Q: The target is a YdeI/OmpD-associated family protein from Flavobacteriaceae, possibly a single domain of it: MNAIQEAYFERDTDWFDWLVKNHNKEKGVYLIFYKLETNIPTMRWEEAVKVALCFGWIDSKVQSLGDGKRRQYFCQRNPKSSWSAINKK

The starting design is a minibinder of 93 residues: NNDEKYQKYVIKELKKALKKADPDFPRMRKNIKKLIKIAKKLDVKGRIIREILEDLGKFPKYHKLLKGEPEIQDRMAAYFLAKIERLLEELKQ

Here is the predicted structure of the unmutated complex.
Amino acid sequence: MNAIQEAYFERDTDWFDWLVKNHNKEKGVYLIFYKLETNIPTMRWEEAVKVALCFGWIDSKVQSLGDGKRRQYFCQRNPKSSWSAINKK
Amino acid sequence: NNDEKYQKYVIKELKKALKKADPDFPRMRKNIKKLIKIAKKLDVKGRIIREILEDLGKFPKYHKLLKGEPEIQDRMAAYFLAKIERLLEELKQ
Repeated sequence: MNAIQEAYFERDTDWFDWLVKNHNKEKGVYLIFYKLETNIPTMRWEEAVKVALCFGWIDSKVQSLGDGKRRQYFCQRNPKSSWSAINKK
Repeated sequence: NNDEKYQKYVIKELKKALKKADPDFPRMRKNIKKLIKIAKKLDVKGRIIREILEDLGKFPKYHKLLKGEPEIQDRMAAYFLAKIERLLEELKQ
């Protein structure tokens, strides 16, 4: 049984810290988000996407987990793709 | 009263961050100078100013850790500049 790593970050800088360490070592991670009405401090999804793009990571499928909670997959776009070719110029 | 004290504080802390910025990373220095100009024009207040200063305090750490990945460094700097500009605009509201 293969379990994909989950992570929860209160702030965009926590997500930055993770990506600085892991962006070239890990294939992907599920980020846990809570809706604002839960009052659980959570990095905003828009921030998470923008931060991920700094490292060439993208978001994809989302899964509602109920009670104002969801997880969303973030992964390397393609480490040997056109993004990498653009960077070499 | 309070607004003038916090504006002075923000400008002082941004100038400190500029002195700490790696001189070999001119884009970071340029972004901090831009933030100083914006801060001089605005009333700045407590909790938002702390978030701005915390984000600026991380620039030297992230720049150093991302040595050899200048495209990521540039995108990171652009992200934090845009965020801080947005936070400063919120203070005007």

Where do they meet?

A: The binder's third and fourth helices lie against a mostly helical site. The target offers a hydrophobic patch of F16, V20, V51, C54 and F55, along with polar residues including R11, D12, T13, D17, H23 and K50. All structures and binding effects here are computed estimates that only experiments could confirm. Each step is compared with the baseline, the best design so far.

Q: What happens with E71T and R75V, in the binder's fourth helix?

A: The pair scores far below the baseline, and no reliable bound arrangement emerges. E71 only grazes the target's N87, whereas R75 rests against its C54 and W83. A short valine may lack arginine's reach, but the step cannot separate the two replacements.

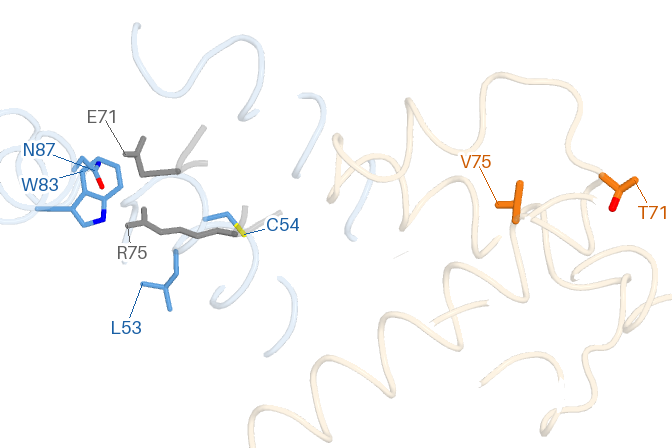
E71T and R75V on the baseline's pose near the target's C54, W83 and N87, with old side chains gray, new ones orange and target residues blue. In every panel, a dashed line is a polar contact in that particular model; some don't hold up in repeat predictions, and the text doesn't count them.

Q: What about D24K, in a binder loop?

A: It comes out ahead in the prediction and joins the baseline. Neither residue holds a lasting contact with the target, though the binder's L66 now also lies against the target's F55. Reversing the charge might alter the loop or the overall electrostatics, but the cause is unclear.

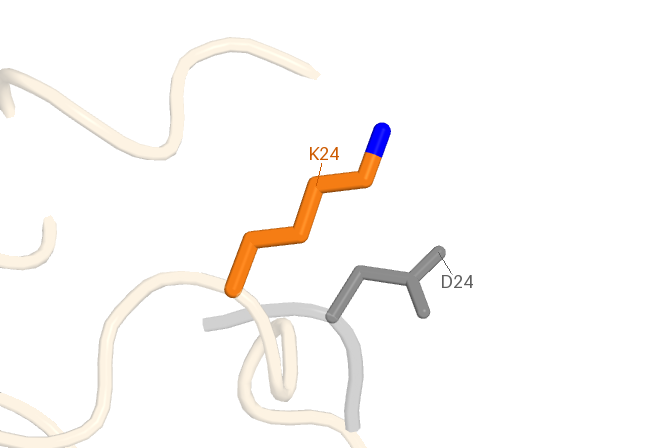
D24K, with the old binder laid onto the new pose and no target residue close enough to draw.

Q: And Y79N, in the fourth helix?

A: It is predicted to bind much worse. The tyrosine hydrogen-bonds to the target's D12 and nestles against its F16, K50, V51 and C54. Asparagine keeps only F16 and C54. The binder's F80 also leaves the target's T13, and its K58 and K83 come near the target's similarly charged R11. A small amide apparently cannot replace a broad ring with a hydrogen-bonding tip.

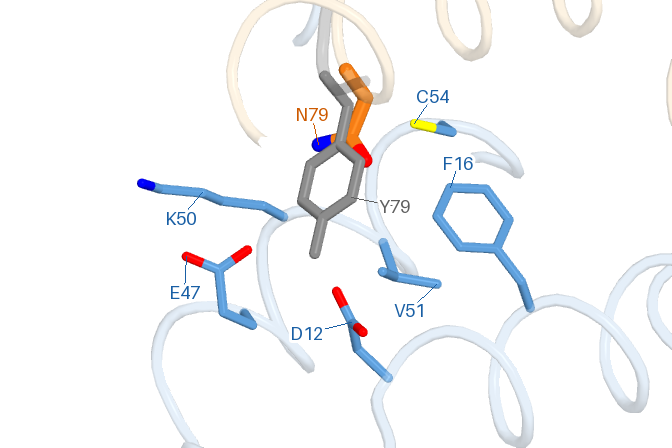
Y79N among the target's D12, F16, K50, V51 and C54.

Q: How does L65N, in the third helix, fare?

A: It scores about level with the baseline, which stays as it is. Leucine leans on the target's V20, while asparagine hardly reaches it. That contact seems dispensable, perhaps because the binder's Y62 and L66 also cover V20.

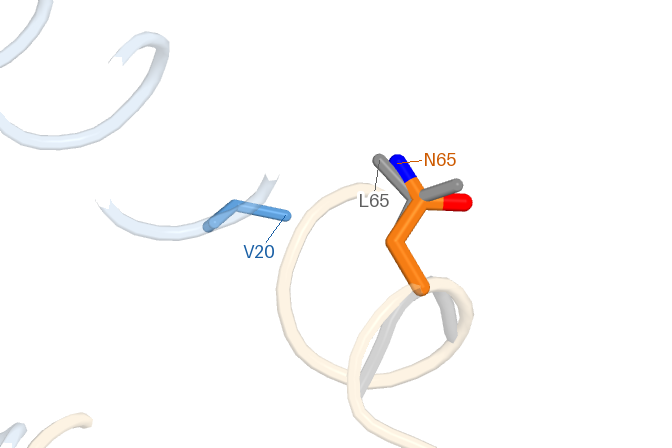
L65N beside the target's V20.

Q: What does Y79K do?

A: It underperforms badly in silico, leaving no dependable model of the complex. Lysine could in principle pair with the target's D12, but its thin, flexible chain is probably a poor substitute for a ring against the target's F16 and V51. Its charge would also sit near the target's K50.

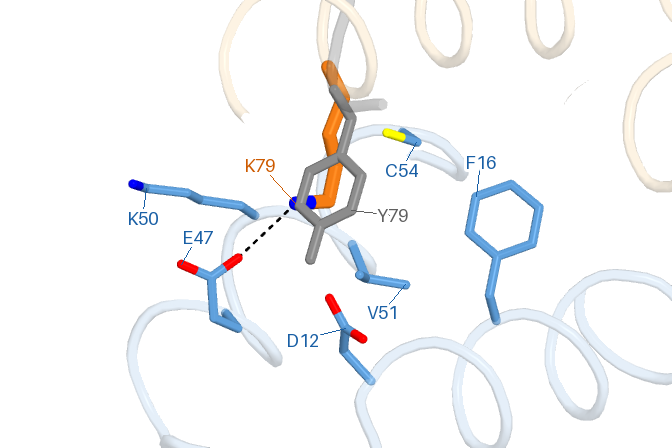
Y79K with the target's D12, F16, K50 and V51.

Q: And K20S with K64E, in the first and third helices?

A: Together they are expected to help, and both enter the baseline alongside D24K. Neither position consistently touches the target, before or after. The pair makes the binder less positive, but the earlier gain made it more positive, so no simple charge rule follows. The contacts explain nothing here, and neither replacement can take sole credit.

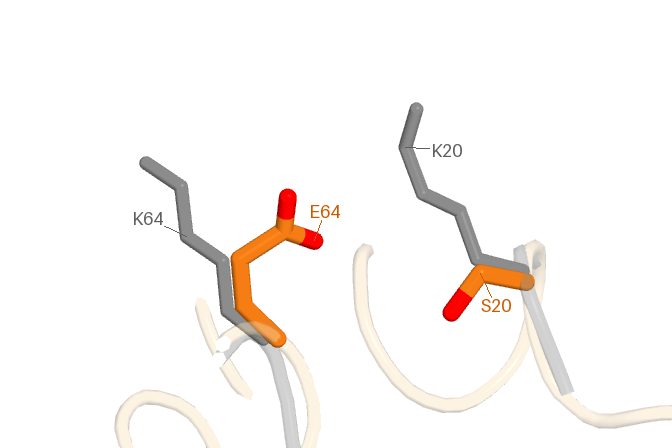
K20S and K64E, with no target residue near enough to show.

Q: What comes of E54D, in the third helix?

A: The prediction is essentially unchanged, so E54 stays. Glutamate and the shorter aspartate both form a salt bridge with the target's R11. That long, flexible arginine can presumably meet either acid.

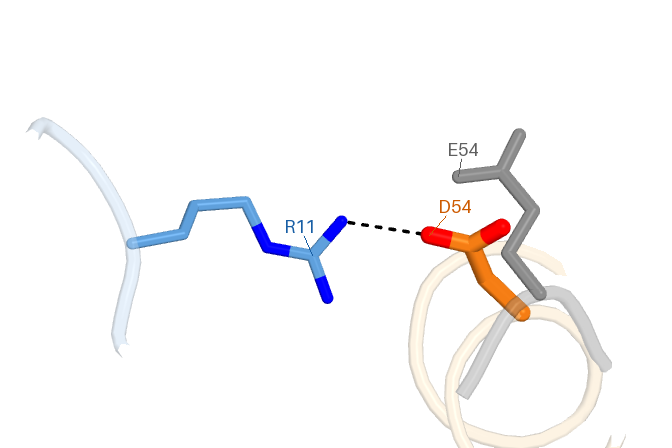
E54D next to the target's R11.

Q: And its neighbor, with D55L?

A: That comes out behind in the prediction. Aspartate and leucine alike only brush the target's T13, and a new salt bridge between the binder's K83 and the target's E47 does not make up the difference. Leucine may leave a greasy surface with little to bury it, though the contacts give no clear reason.

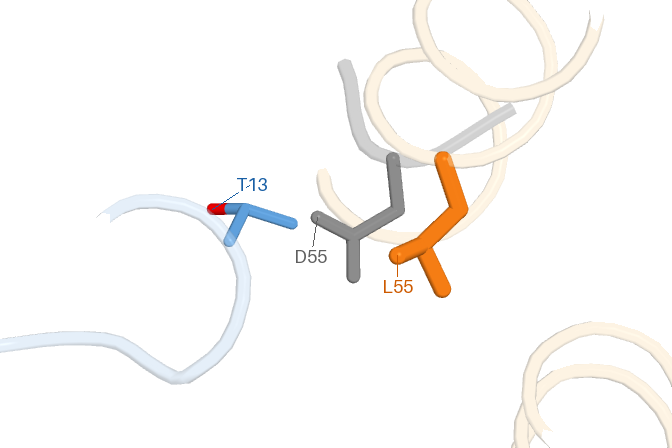
D55L near the target's T13.

Q: What about L66F, also in the third helix?

A: It is expected to hurt considerably. Phenylalanine meets the target's V20 and F55 just as leucine does, but the surroundings change. The binder's Y62 stops packing against the target's D17, L65 leaves the target's V20, and E69 loses its hydrogen bond to the target's H23. The binder's E51 and D55 also approach the target's D12, acid against acid. The larger ring seems to push the interface out of fit.

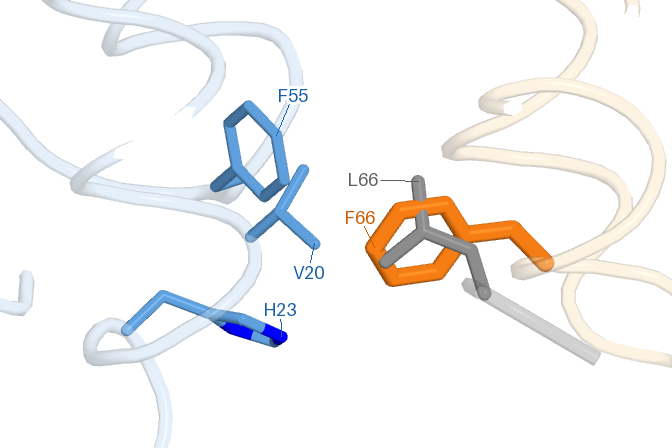
L66F with the target's V20, H23 and F55.

Q: How do K58M and R86Y, in the third and fourth helices, compare?

A: They score well below the baseline. K58 lies against the target's T13, although near its positive R11, and R86 just skims its E47. Neither new residue keeps a stable contact. The binder shifts, taking its Y62 off the target's V20 and ending the packing of its K83 against the target's D12. Any relief of repulsion seems outweighed, but either replacement could be responsible.

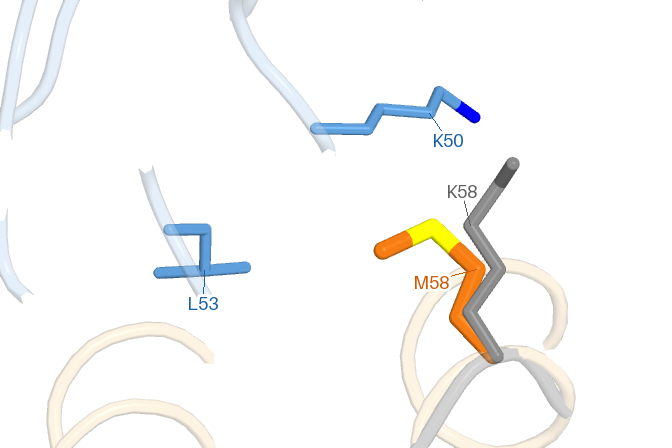
K58M, with the old binder laid onto the new pose and the target's K50 and L53 drawn.

Q: What happens with Y62H and I72L, in those same helices?

A: This variant is predicted to bind far worse. Y62 spans the target's F16, D17 and V20, hydrogen-bonding to D17 and to the backbone of T13. Histidine keeps F16, V20 and the bond to D17, but loses the backbone bond and the packing on D17. At position 72, leucine touches the target's F55 as isoleucine does. Histidine's shorter reach is a plausible cause, though I72L may contribute.

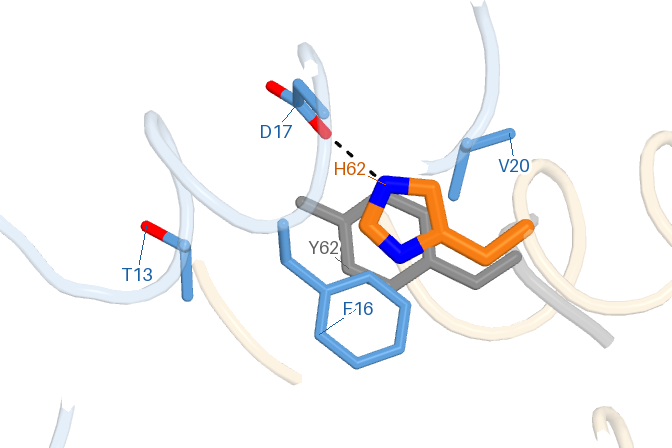
Y62H against the target's T13, F16, D17 and V20.

Q: And Y62F together with Y79R?

A: The combination falls far behind in the prediction, with no trustworthy placement on the target. Phenylalanine lacks the hydroxyl that tyrosine can offer around the target's T13 and D17, while arginine removes the aromatic ring facing its F16 and V51. This step alone cannot apportion the loss.

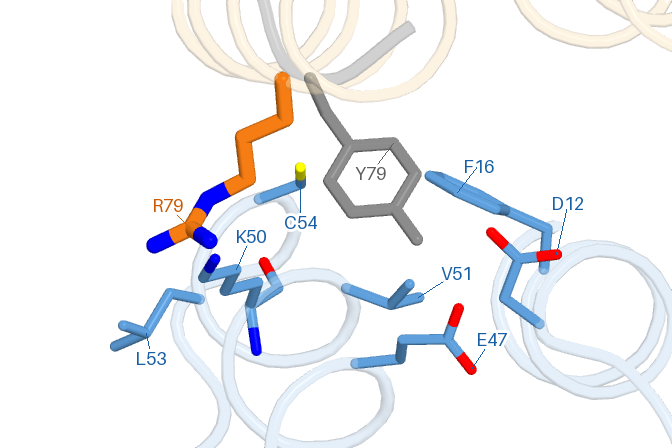
Y79R laid onto the baseline's pose, near the target's D12, F16, K50 and V51.

Q: What does Y79R do by itself?

A: It underperforms heavily in silico, again without a convincing complex. This replacement is therefore enough to cause a large loss, and the effect of Y62F remains unknown. As with lysine, a possible pairing with the target's D12 does not appear to compensate for the ring.

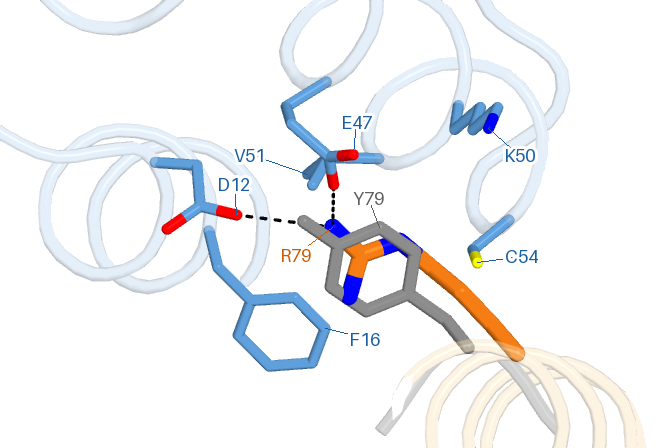
Y79R among the target's D12, F16, K50 and V51.

Q: And Y79M?

A: It scores far below the baseline, and the binder's position becomes uncertain. Methionine is uncharged and hydrophobic, so unwanted charge cannot explain every loss here. It lacks both the flat face that meets the target's F16 and V51 and the hydroxyl for its D12.

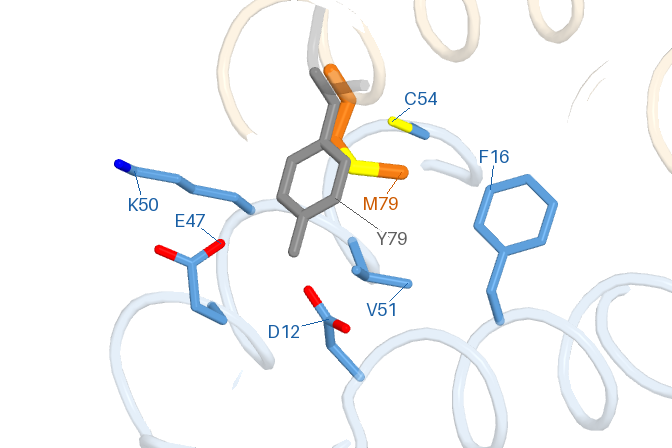
Y79M near the target's D12, F16, K50 and V51.

Q: What about K58S with Y79I?

A: The pair is expected to hurt a great deal, and yields no credible bound structure. Serine offers less surface than lysine for the target's T13, and branched isoleucine has no side-chain hydrogen bond to give its D12. The result fits the other losses at position 79, although K58S may share in it.

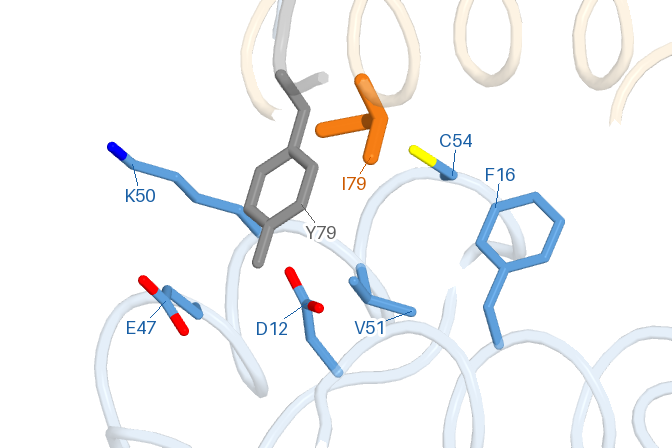
Y79I with the target's D12, F16, K50 and V51.

Q: How do K58E and L66I fare?

A: They are predicted to bind much worse. Glutamate still lies against the target's T13 and removes the like-charge pairing with its R11. Isoleucine keeps the target's V20 but loses its F55. The binder's D55 also nears the target's D12, and its K83 no longer packs on that residue. Lost hydrophobic coverage or extra acid near D12 could each matter, and the step does not separate them.

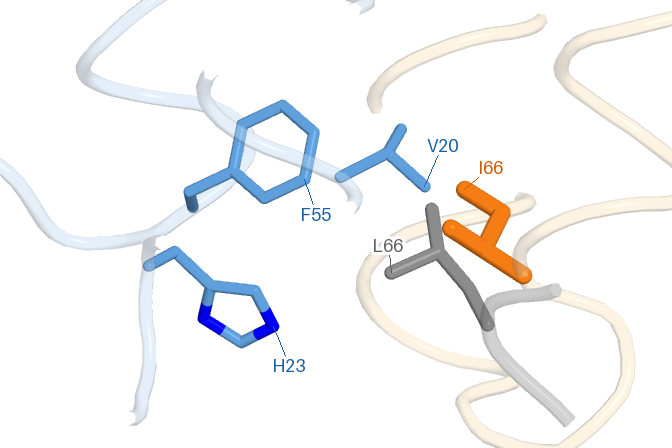
L66I beside the target's V20, H23 and F55.

Q: Which design is best overall?

A: The one carrying K20S, D24K and K64E: NNDEKYQKYVIKELKKALKSADPKFPRMRKNIKKLIKIAKKLDVKGRIIREILEDLGKFPKYHELLKGEPEIQDRMAAYFLAKIERLLEELKQ

It scores far above the start, with a confidently predicted interface. All three replacements lie outside the lasting contacts, so their benefit is presumably indirect.

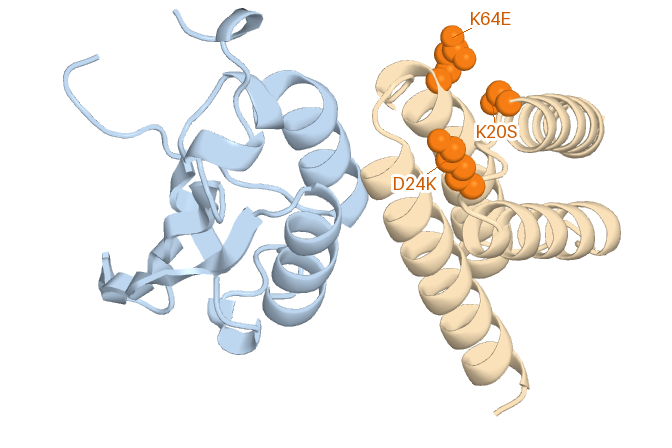
The final complex, with the target pale blue, the binder pale orange and side chains that differ from the start as orange spheres.

Q: So what does this target want from a binder?

A: The predictions most clearly favor tyrosine at binder position 79, with its ring against the target's F16, K50 and V51 and a hydrogen bond to D12. At 66 they favor leucine, covering the target's V20 and F55 without phenylalanine's bulk. Y62, reaching from the target's T13 to V20, also looks worth keeping, as do K58 on the target's T13 and R75 on its C54, but that evidence comes only from paired replacements.

The binder's I72, M76 and F80 extend the hydrophobic face, while its E69 bonds to the target's H23 and its K83 pairs with the target's D12, though none is tested alone. Either acid serves at binder position 54 opposite the target's R11, and position 65 tolerates asparagine. The predictions argue against small polar, positive or nonaromatic hydrophobic substitutes at 79, a bulky ring at 66, and leucine in place of the binder's D55.